User: The target is a putative pterin-4-alpha-carbinolamine dehydratase: MPAAPLLSDAEIASRLAALPDWRLTDGRLTRTARTRDFRSALELVTLIADQADEQKHHPDVAIRWNVVTLTLWTHASGGITERDFRLADAIERILSSPAG

The starting design is a 79-residue minibinder: MSKYERAFLESGVPLMIRLTSDGNIVVYLPGEPARVMSIEETVDEILRQTADLLIVRDTDASPKDFLERVLRVLRERRR

Here is the predicted structure of the unmutated complex.
């Protein structure tokens, strides 16, 4: 499969305007989410993993007790592509859903 | 040095967990060779490192099964 095309800086800035909790850090999209406890952090990552598996695109995941940091970029393309924003959108739907 | 060992060293985390495509859990700790660990041993290391970790995976490895197993062990240990 050919690598997805890189987004321009202008395209990245435009897409990030709709994702105010995401940052462009060192050429990668990052999002930090705080949960109630370590169990909740694991449950959150499990839900995100379902989306990542479905899209066949996965974040780097760092967990520090109740804080989850997600990092998105497209390895095969060497930067940020539409695939990164598609997954970020899905992650935001997960994060914006009430627990109940 | 393998790419995973390099990634672990460059990350600076106290614990890296690699999920292999054949269902193994490989645990990386500073100054030690990487080891295949059981789920119980892996949870011991997670707690010892105050849950400060990086999870990486081989192609086709499922992070969901691993995460559910960790949650199950943590639930059992609340006794």
């Amino acid at each position: 499969m050919p690598a997805a095309p890189l987004l321009s800086d202008a395209e990245i800035a435009s897409r990030l305007a709709a994702l105010p909790d995401w940052r462009l850090t060192d050429g990668r999209l990052t999002r930090t989410a705080r949960t109630r406890d370590f169990r909740s952090a694991l449950e959150l990552v499990t839900l995100i993993a379902d989306q990542a598996d479905e899209q066949k695109h996965h974040p780097d995941v760092a967990i520090r007790w109740n804080v989850v940091t997600l990092t998105l970029w497209t390895h095969a393309s060497g930067g940020i592509t539409e695939r990164d924003f598609r997954l970020a959108d899905a992650i935001e739907r997960i994060l914006s859903s009430p627990a109940g | 040095m393998s790419k995973y060992e390099r990634a672990f060293l460059e990350s600076g985390v106290p614990l890296m967990i690699r999920l292999t495509s054949d269902g193994n859990i490989v645990v990386y700790l500073p100054g030690e060779p990487a080891r295949v660990m059981s789920i119980e041993e892996t949870v011991d290391e997670i707690l010892r490192q105050t849950a400060d970790l990086l999870i990486v995976r081989d192609t086709d490895a499922s992070p969901k099964d691993f995460l559910e197993r960790v949650l199950r062990v943590l639930r059992e240990r609340r006794r």

Where do they meet?

Expert: The binder's third strand pairs with the target's backbone at Val61, Ile63 and, through the preceding loop, Trp65. Its third helix lies along the target helix running from Phe38 to Asp53. Every structure and outcome here is a computed prediction, not a laboratory measurement.

User: The first round changes binder isoleucine 46 to valine, leucine 71 to arginine and leucine 74 to proline. Ile46 and Leu74 touch target Phe38, while Leu71 touches target Arg39, Leu42 and Glu43. With these mutations, would binding get stronger?

Expert: No, it is predicted to weaken, and no reliable binding arrangement emerges. Proline may disrupt the third helix and arginine may repel target Arg39, but their effects aren't separated.

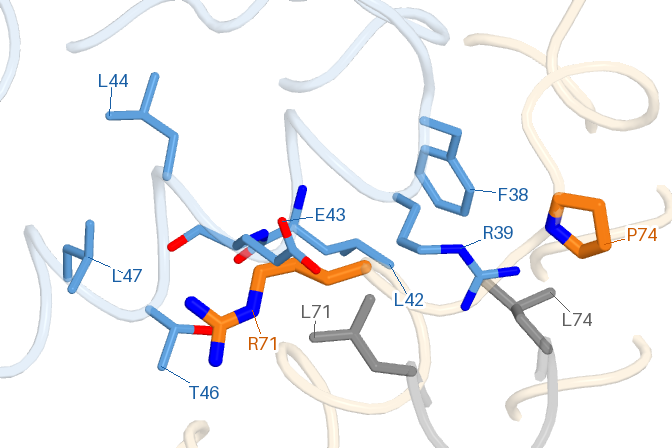
Leucine 71 to arginine and leucine 74 to proline, overlaid on the earlier pose near target Phe38, Arg39 and Leu42, with old side chains gray, new ones orange and target residues blue. These views use one predicted model apiece and draw its polar contacts as dashes; the text goes by what most predictions agree on, which may be fewer bonds.

User: Binder Leu54, in the third strand, grazes target Val61. Would changing leucine 54 to histidine strengthen the grip?

Expert: No, the predicted grip weakens, and the binder's placement becomes uncertain. Histidine may suit this strand less well, though such a light contact explains little.

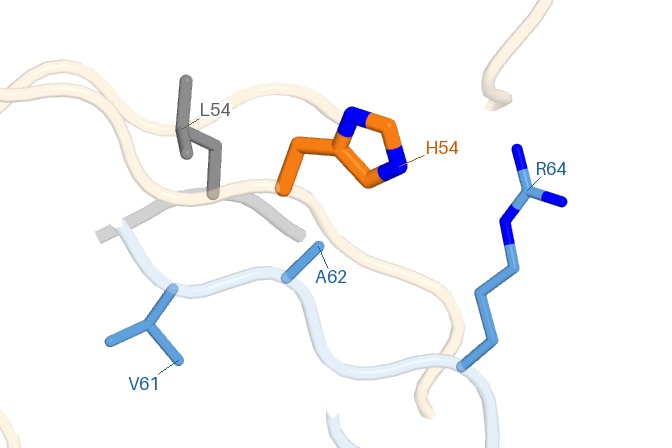
Leucine 54 to histidine, near target Val61, Ala62 and Arg64.

User: Binder Ala51 touches target Phe38 and Trp65, and binder Leu53 rests on target Ile63. Does changing alanine 51 to aspartate and leucine 53 to tyrosine improve complementarity?

Expert: No, modelled binding worsens, with no dependable pose. A charge or a hydroxyl may be costly in this hydrophobic patch, and either mutation could be responsible.

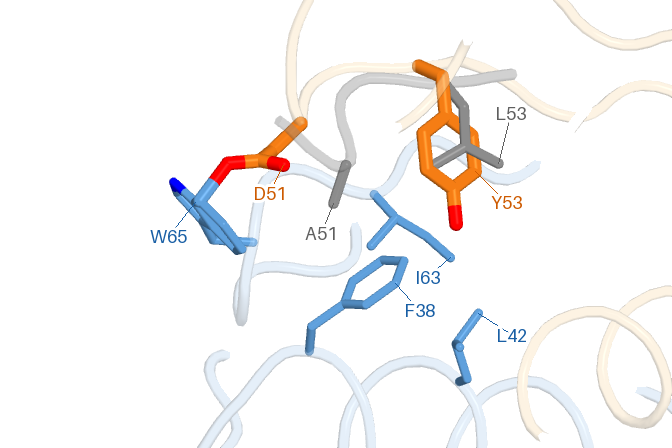
Alanine 51 to aspartate and leucine 53 to tyrosine, near target Phe38, Ile63 and Trp65.

User: Binder Arg78, at the end of the third helix, sits close to target Arg39. Assess whether changing arginine 78 to aspartate damages binding.

Expert: It doesn't; predicted binding improves, and this becomes the working design. Asp78 forms a salt bridge with target Arg39, so attraction probably replaces repulsion. Binder Leu53 also reaches target Phe38.

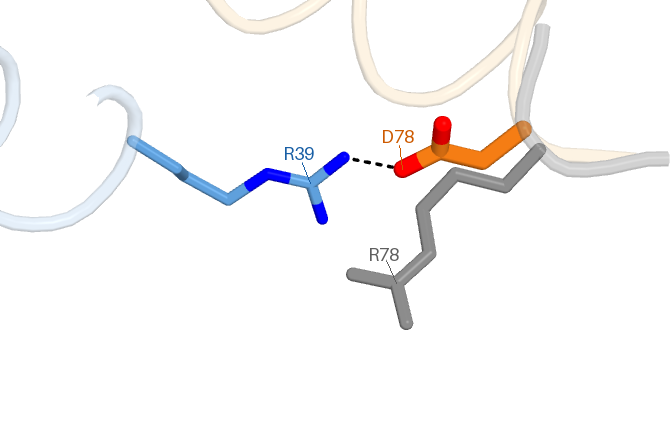
Arginine 78 to aspartate, beside target Arg39.

User: Binder Ile55 shares a backbone hydrogen bond with target Val61. If the binder changed isoleucine 55 to valine and the bridging aspartate 78 to alanine, would binding get stronger?

Expert: No, it is expected to weaken greatly. Val55 keeps the backbone bond, but Ala78 only brushes target Arg39, and binder Leu67 leaves target Thr46. The lost salt bridge likely matters, though the smaller valine may contribute.

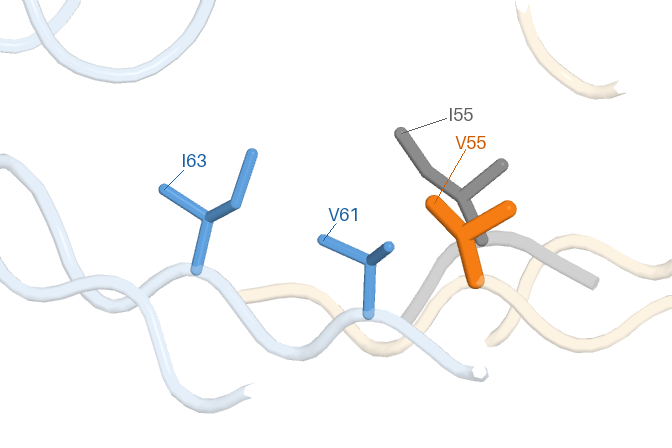
Isoleucine 55 to valine, near target Val61 and Ile63.

User: Binder Lys3 has no lasting contact, Arg57 touches and hydrogen-bonds to target His58, and Pro63 meets target Ala49 and His58. Would changing lysine 3 to glutamate, arginine 57 to methionine and proline 63 to leucine strengthen the grip?

Expert: Yes, predicted binding strengthens greatly, and all three join the working design. Glu3 skims target His75, and Met57 rests on target His58. Leu63 keeps proline's contacts, and the backbones of binder Leu63 and Lys64 now hydrogen-bond to target Asp53. Unlike proline, leucine has a backbone NH, which plausibly lets that aspartate cap the third helix, although no mutation is tested alone.

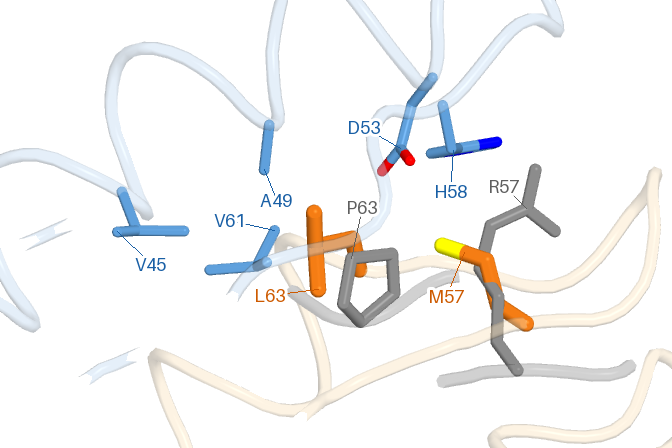
Proline 63 to leucine and arginine 57 to methionine, near target Ala49, Asp53 and His58.

User: Binder Ala51 lies against target Phe38 and Trp65, and Met57 against target His58. Does changing alanine 51 to threonine and methionine 57 to leucine improve the fit?

Expert: No, computed binding is essentially unchanged, so neither is kept. Thr51 stops packing against target Trp65 but retains its backbone bond there and its contact with target Phe38. Leu57 still meets target His58, apparently doing methionine's job.

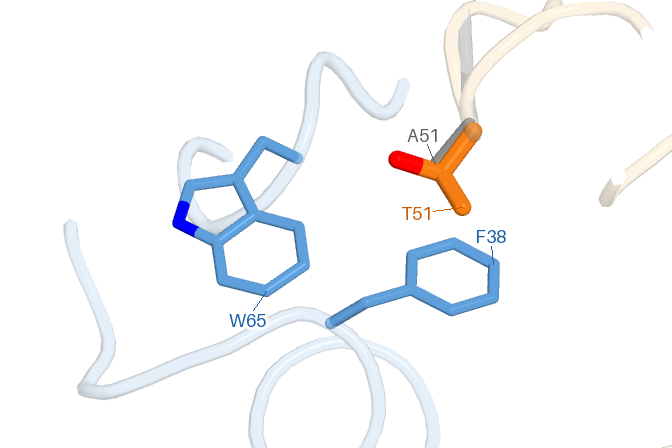
Alanine 51 to threonine, near target Phe38 and Trp65.

User: Binder Asp52 forms a salt bridge with target Arg64, Ile55 pairs with target Val61, and loop residue Thr59 has no steady partner. Assess whether changing aspartate 52 to glycine, isoleucine 55 to arginine and threonine 59 to tyrosine damages binding.

Expert: It does; predicted binding suffers badly, and the binder sits differently. Gly52 and Arg55 lose their partners, while Tyr59 grazes target Arg39. Flexible glycine and charged arginine may together undo the strand pairing.

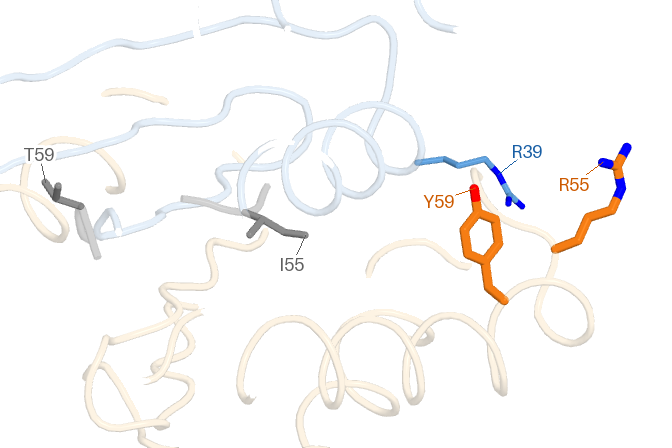
Isoleucine 55 to arginine and threonine 59 to tyrosine, with target Arg39 and the old binder overlaid on the new pose.

User: Binder Ile46, in the second helix, touches target Phe38. If the binder changed isoleucine 46 to tryptophan, would binding get stronger?

Expert: No, it is predicted to be far weaker. Trp46 reaches target Phe38, Leu42 and Ile63, but binder Leu53 loses its packing against target Ile63, and binder Leu71 leaves target Glu43. The large ring probably crowds its neighbours.

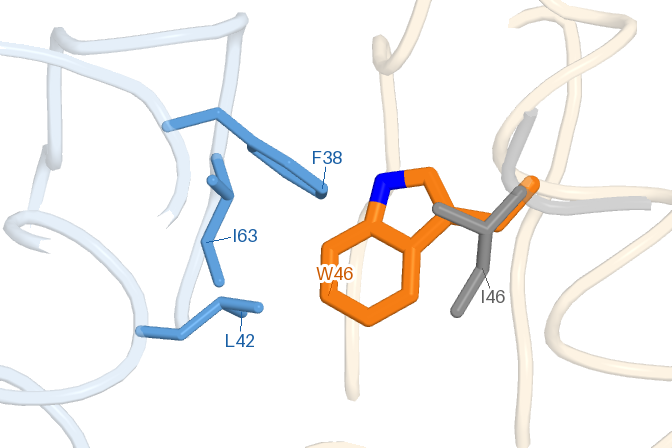
Isoleucine 46 to tryptophan, near target Phe38, Leu42 and Ile63.

User: Binder Ala51 meets target Phe38 and Trp65, Ile55 pairs with target Val61, and Leu71 touches target Leu42 and Glu43. Does changing alanine 51 to aspartate, isoleucine 55 to lysine and leucine 71 to tyrosine improve complementarity?

Expert: No, modelled binding worsens sharply, leaving no trustworthy pose. Two new charges and a bulkier ring at formerly nonpolar positions may share the blame.

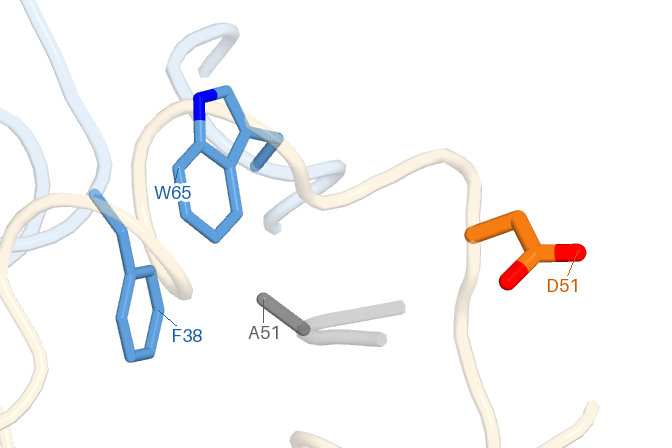
Alanine 51 to aspartate, overlaid on the earlier pose near target Phe38 and Trp65.

User: Binder Leu63 and Lys64 both contact target Ala49 and Asp53. The leucine also touches target His58, and the lysine forms a salt bridge with target Asp50. Assess whether changing leucine 63 to asparagine and lysine 64 to asparagine damages binding.

Expert: It does; computed binding suffers heavily, and the binder cannot be placed reliably. Short, neutral asparagines probably replace neither the hydrophobic packing nor the salt bridge.

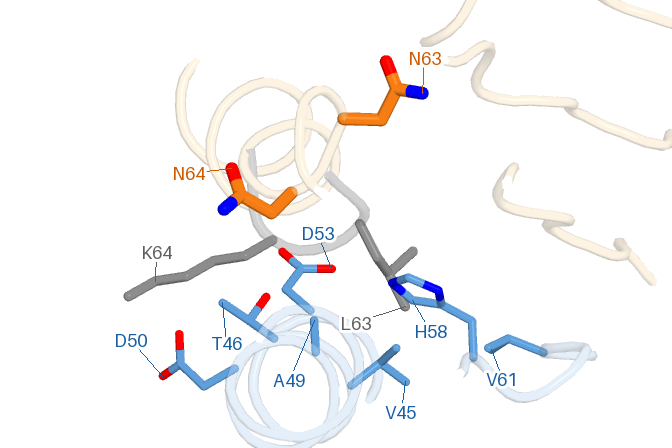
Leucine 63 and lysine 64 to asparagine, overlaid on the earlier pose near target Ala49, Asp50, Asp53 and His58.

User: Binder Val70, in the third helix, rests on target Leu42. Assess whether changing valine 70 to phenylalanine harms binding.

Expert: It doesn't; predicted binding is stable, and the working design keeps valine. Phe70 touches target Phe38 and Leu42, while binder Leu47 gains target Phe38 and binder Ile55 packs against target Val61. The ring seems to fit, but the contacts don't explain the lack of benefit.

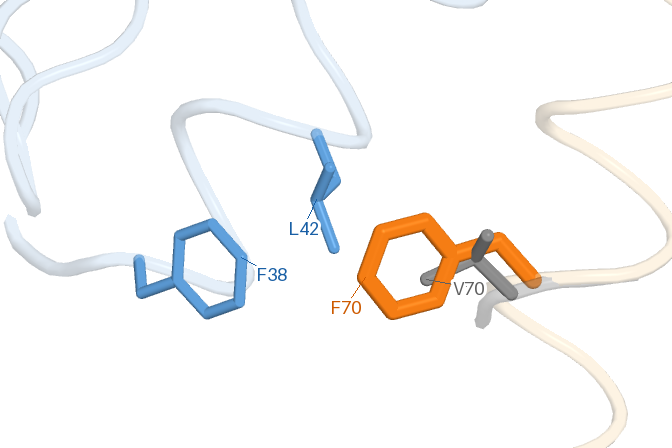
Valine 70 to phenylalanine, near target Phe38 and Leu42.

User: Binder Leu54 now touches target Asp60 and Ala62, Ile55 pairs with target Val61, and Leu67 covers target Val45 and Thr46. If the binder changed leucine 54 to tyrosine, isoleucine 55 to lysine and leucine 67 to methionine, would binding get stronger?

Expert: No, it is expected to weaken instead. Met67 adds target Leu42, but Tyr54 loses target Ala62, and Lys55 trades its backbone bond for contact with target His58. Binder Ala51 also leaves target Phe38 and Trp65, suggesting that the strand pairing loosens.

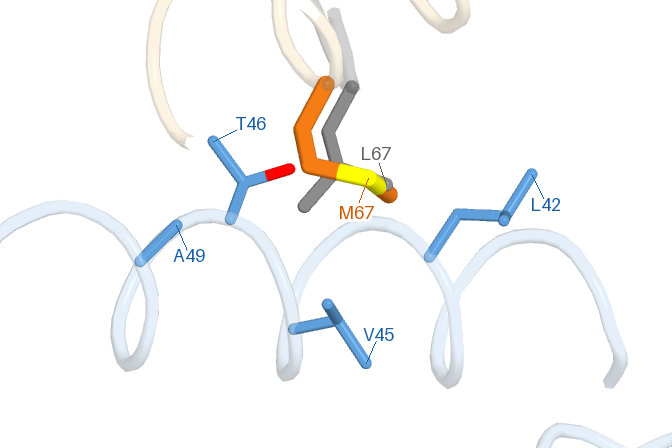
Leucine 67 to methionine, near target Leu42, Val45 and Thr46.

User: Binder Met57 lies on target His58, and Glu68, in the third helix, brushes target Thr46. Would changing methionine 57 to threonine and glutamate 68 to valine strengthen the grip?

Expert: Yes, the predicted grip is far stronger, and both enter the working design. Each keeps its predecessor's contact, and binder Thr59 now meets target Lys56. Branched threonine may steady the strand, but these small contact changes don't explain so large a gain or show which mutation supplies it.

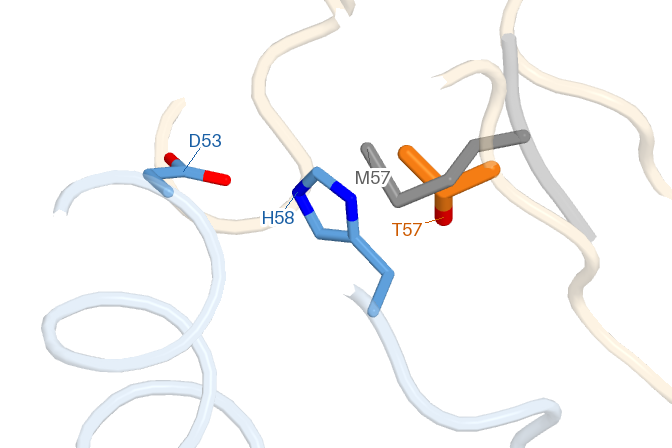
Methionine 57 to threonine, near target Asp53 and His58.

User: Binder Ala51 touches target Phe38 and bonds to the backbone of target Trp65. Does changing alanine 51 to lysine improve complementarity?

Expert: No, modelled binding is about the same, so alanine stays. Lys51 preserves both interactions, perhaps because its long chain holds the charge clear of the patch.

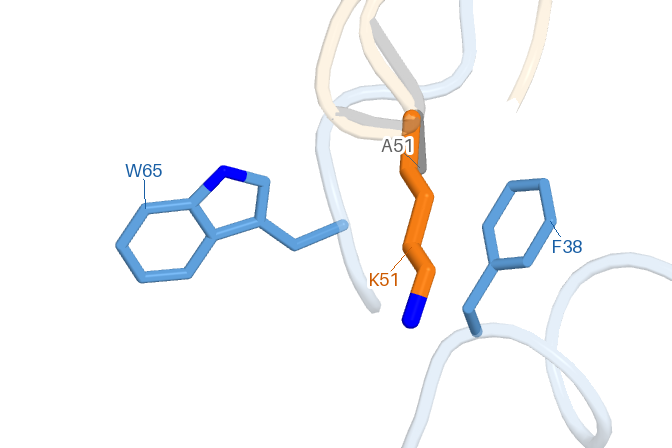
Alanine 51 to lysine, near target Phe38 and Trp65.

User: Binder Thr20, in the first strand, has no regular target contact, while Leu53 packs and pairs with target Ile63. Assess whether changing threonine 20 to asparagine and leucine 53 to phenylalanine damages binding.

Expert: It doesn't; predicted binding holds steady, and neither is kept. Asn20 stays uninvolved, while Phe53 retains both interactions and adds target Phe38. A nonpolar ring appears acceptable here.

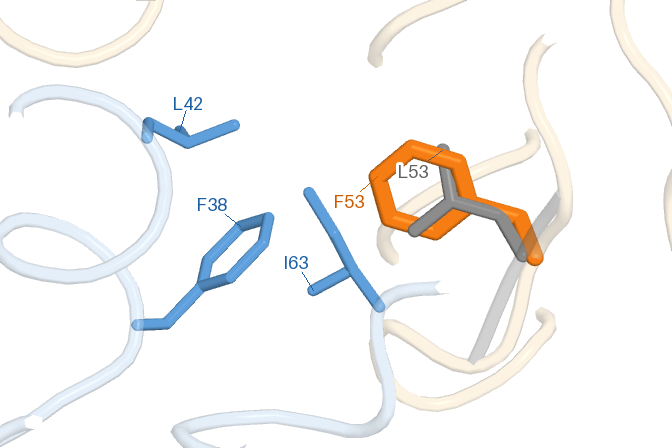
Leucine 53 to phenylalanine, near target Phe38, Leu42 and Ile63.

User: Which design comes out best across the rounds, and what does this target want?

Expert: The best carries Glu3, Thr57, Leu63, Val68 and Asp78. It is predicted to bind far better than the start, with a confidently modelled interface: MSEYERAFLESGVPLMIRLTSDGNIVVYLPGEPARVMSIEETVDEILRQTADLLIVTDTDASLKDFLVRVLRVLRERDR

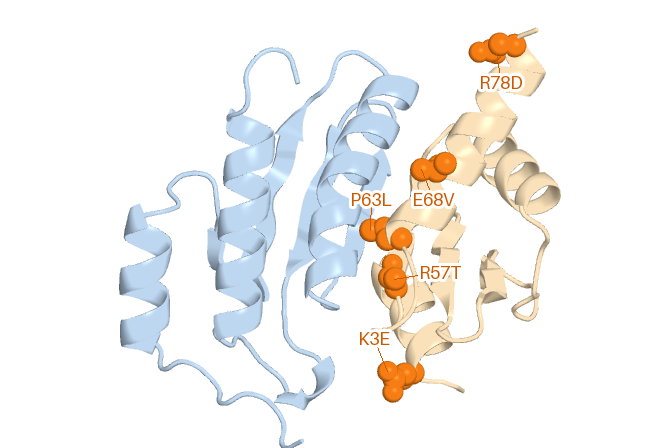
The final complex, with the target pale blue, the binder pale orange and side chains that differ from the start as orange spheres.

The predictions favor intact backbone pairing from binder positions 51, 53 and 55 to target Trp65, Ile63 and Val61. Along that strand, they favor Asp52 opposite target Arg64, hydrophobic side chains at 53 to 55, and Thr57 against target His58, though threonine's gain comes together with binder Val68.

On the binder's third helix, they favor Leu63, whose backbone NH can reach target Asp53, and leucines at 67 and 71 against target Val45 and Leu42. Complementary charges flank these, with Lys64 facing target Asp50 and Asp78 facing target Arg39.

They disfavor tryptophan at binder position 46, histidine at 54 and arginine at 78. Aspartate at 51, positive charge at 55, asparagines at 63 and 64, and proline at 74 are also suspect, but appear only in combinations. Extra aromatic contact with target Phe38 brings no predicted gain.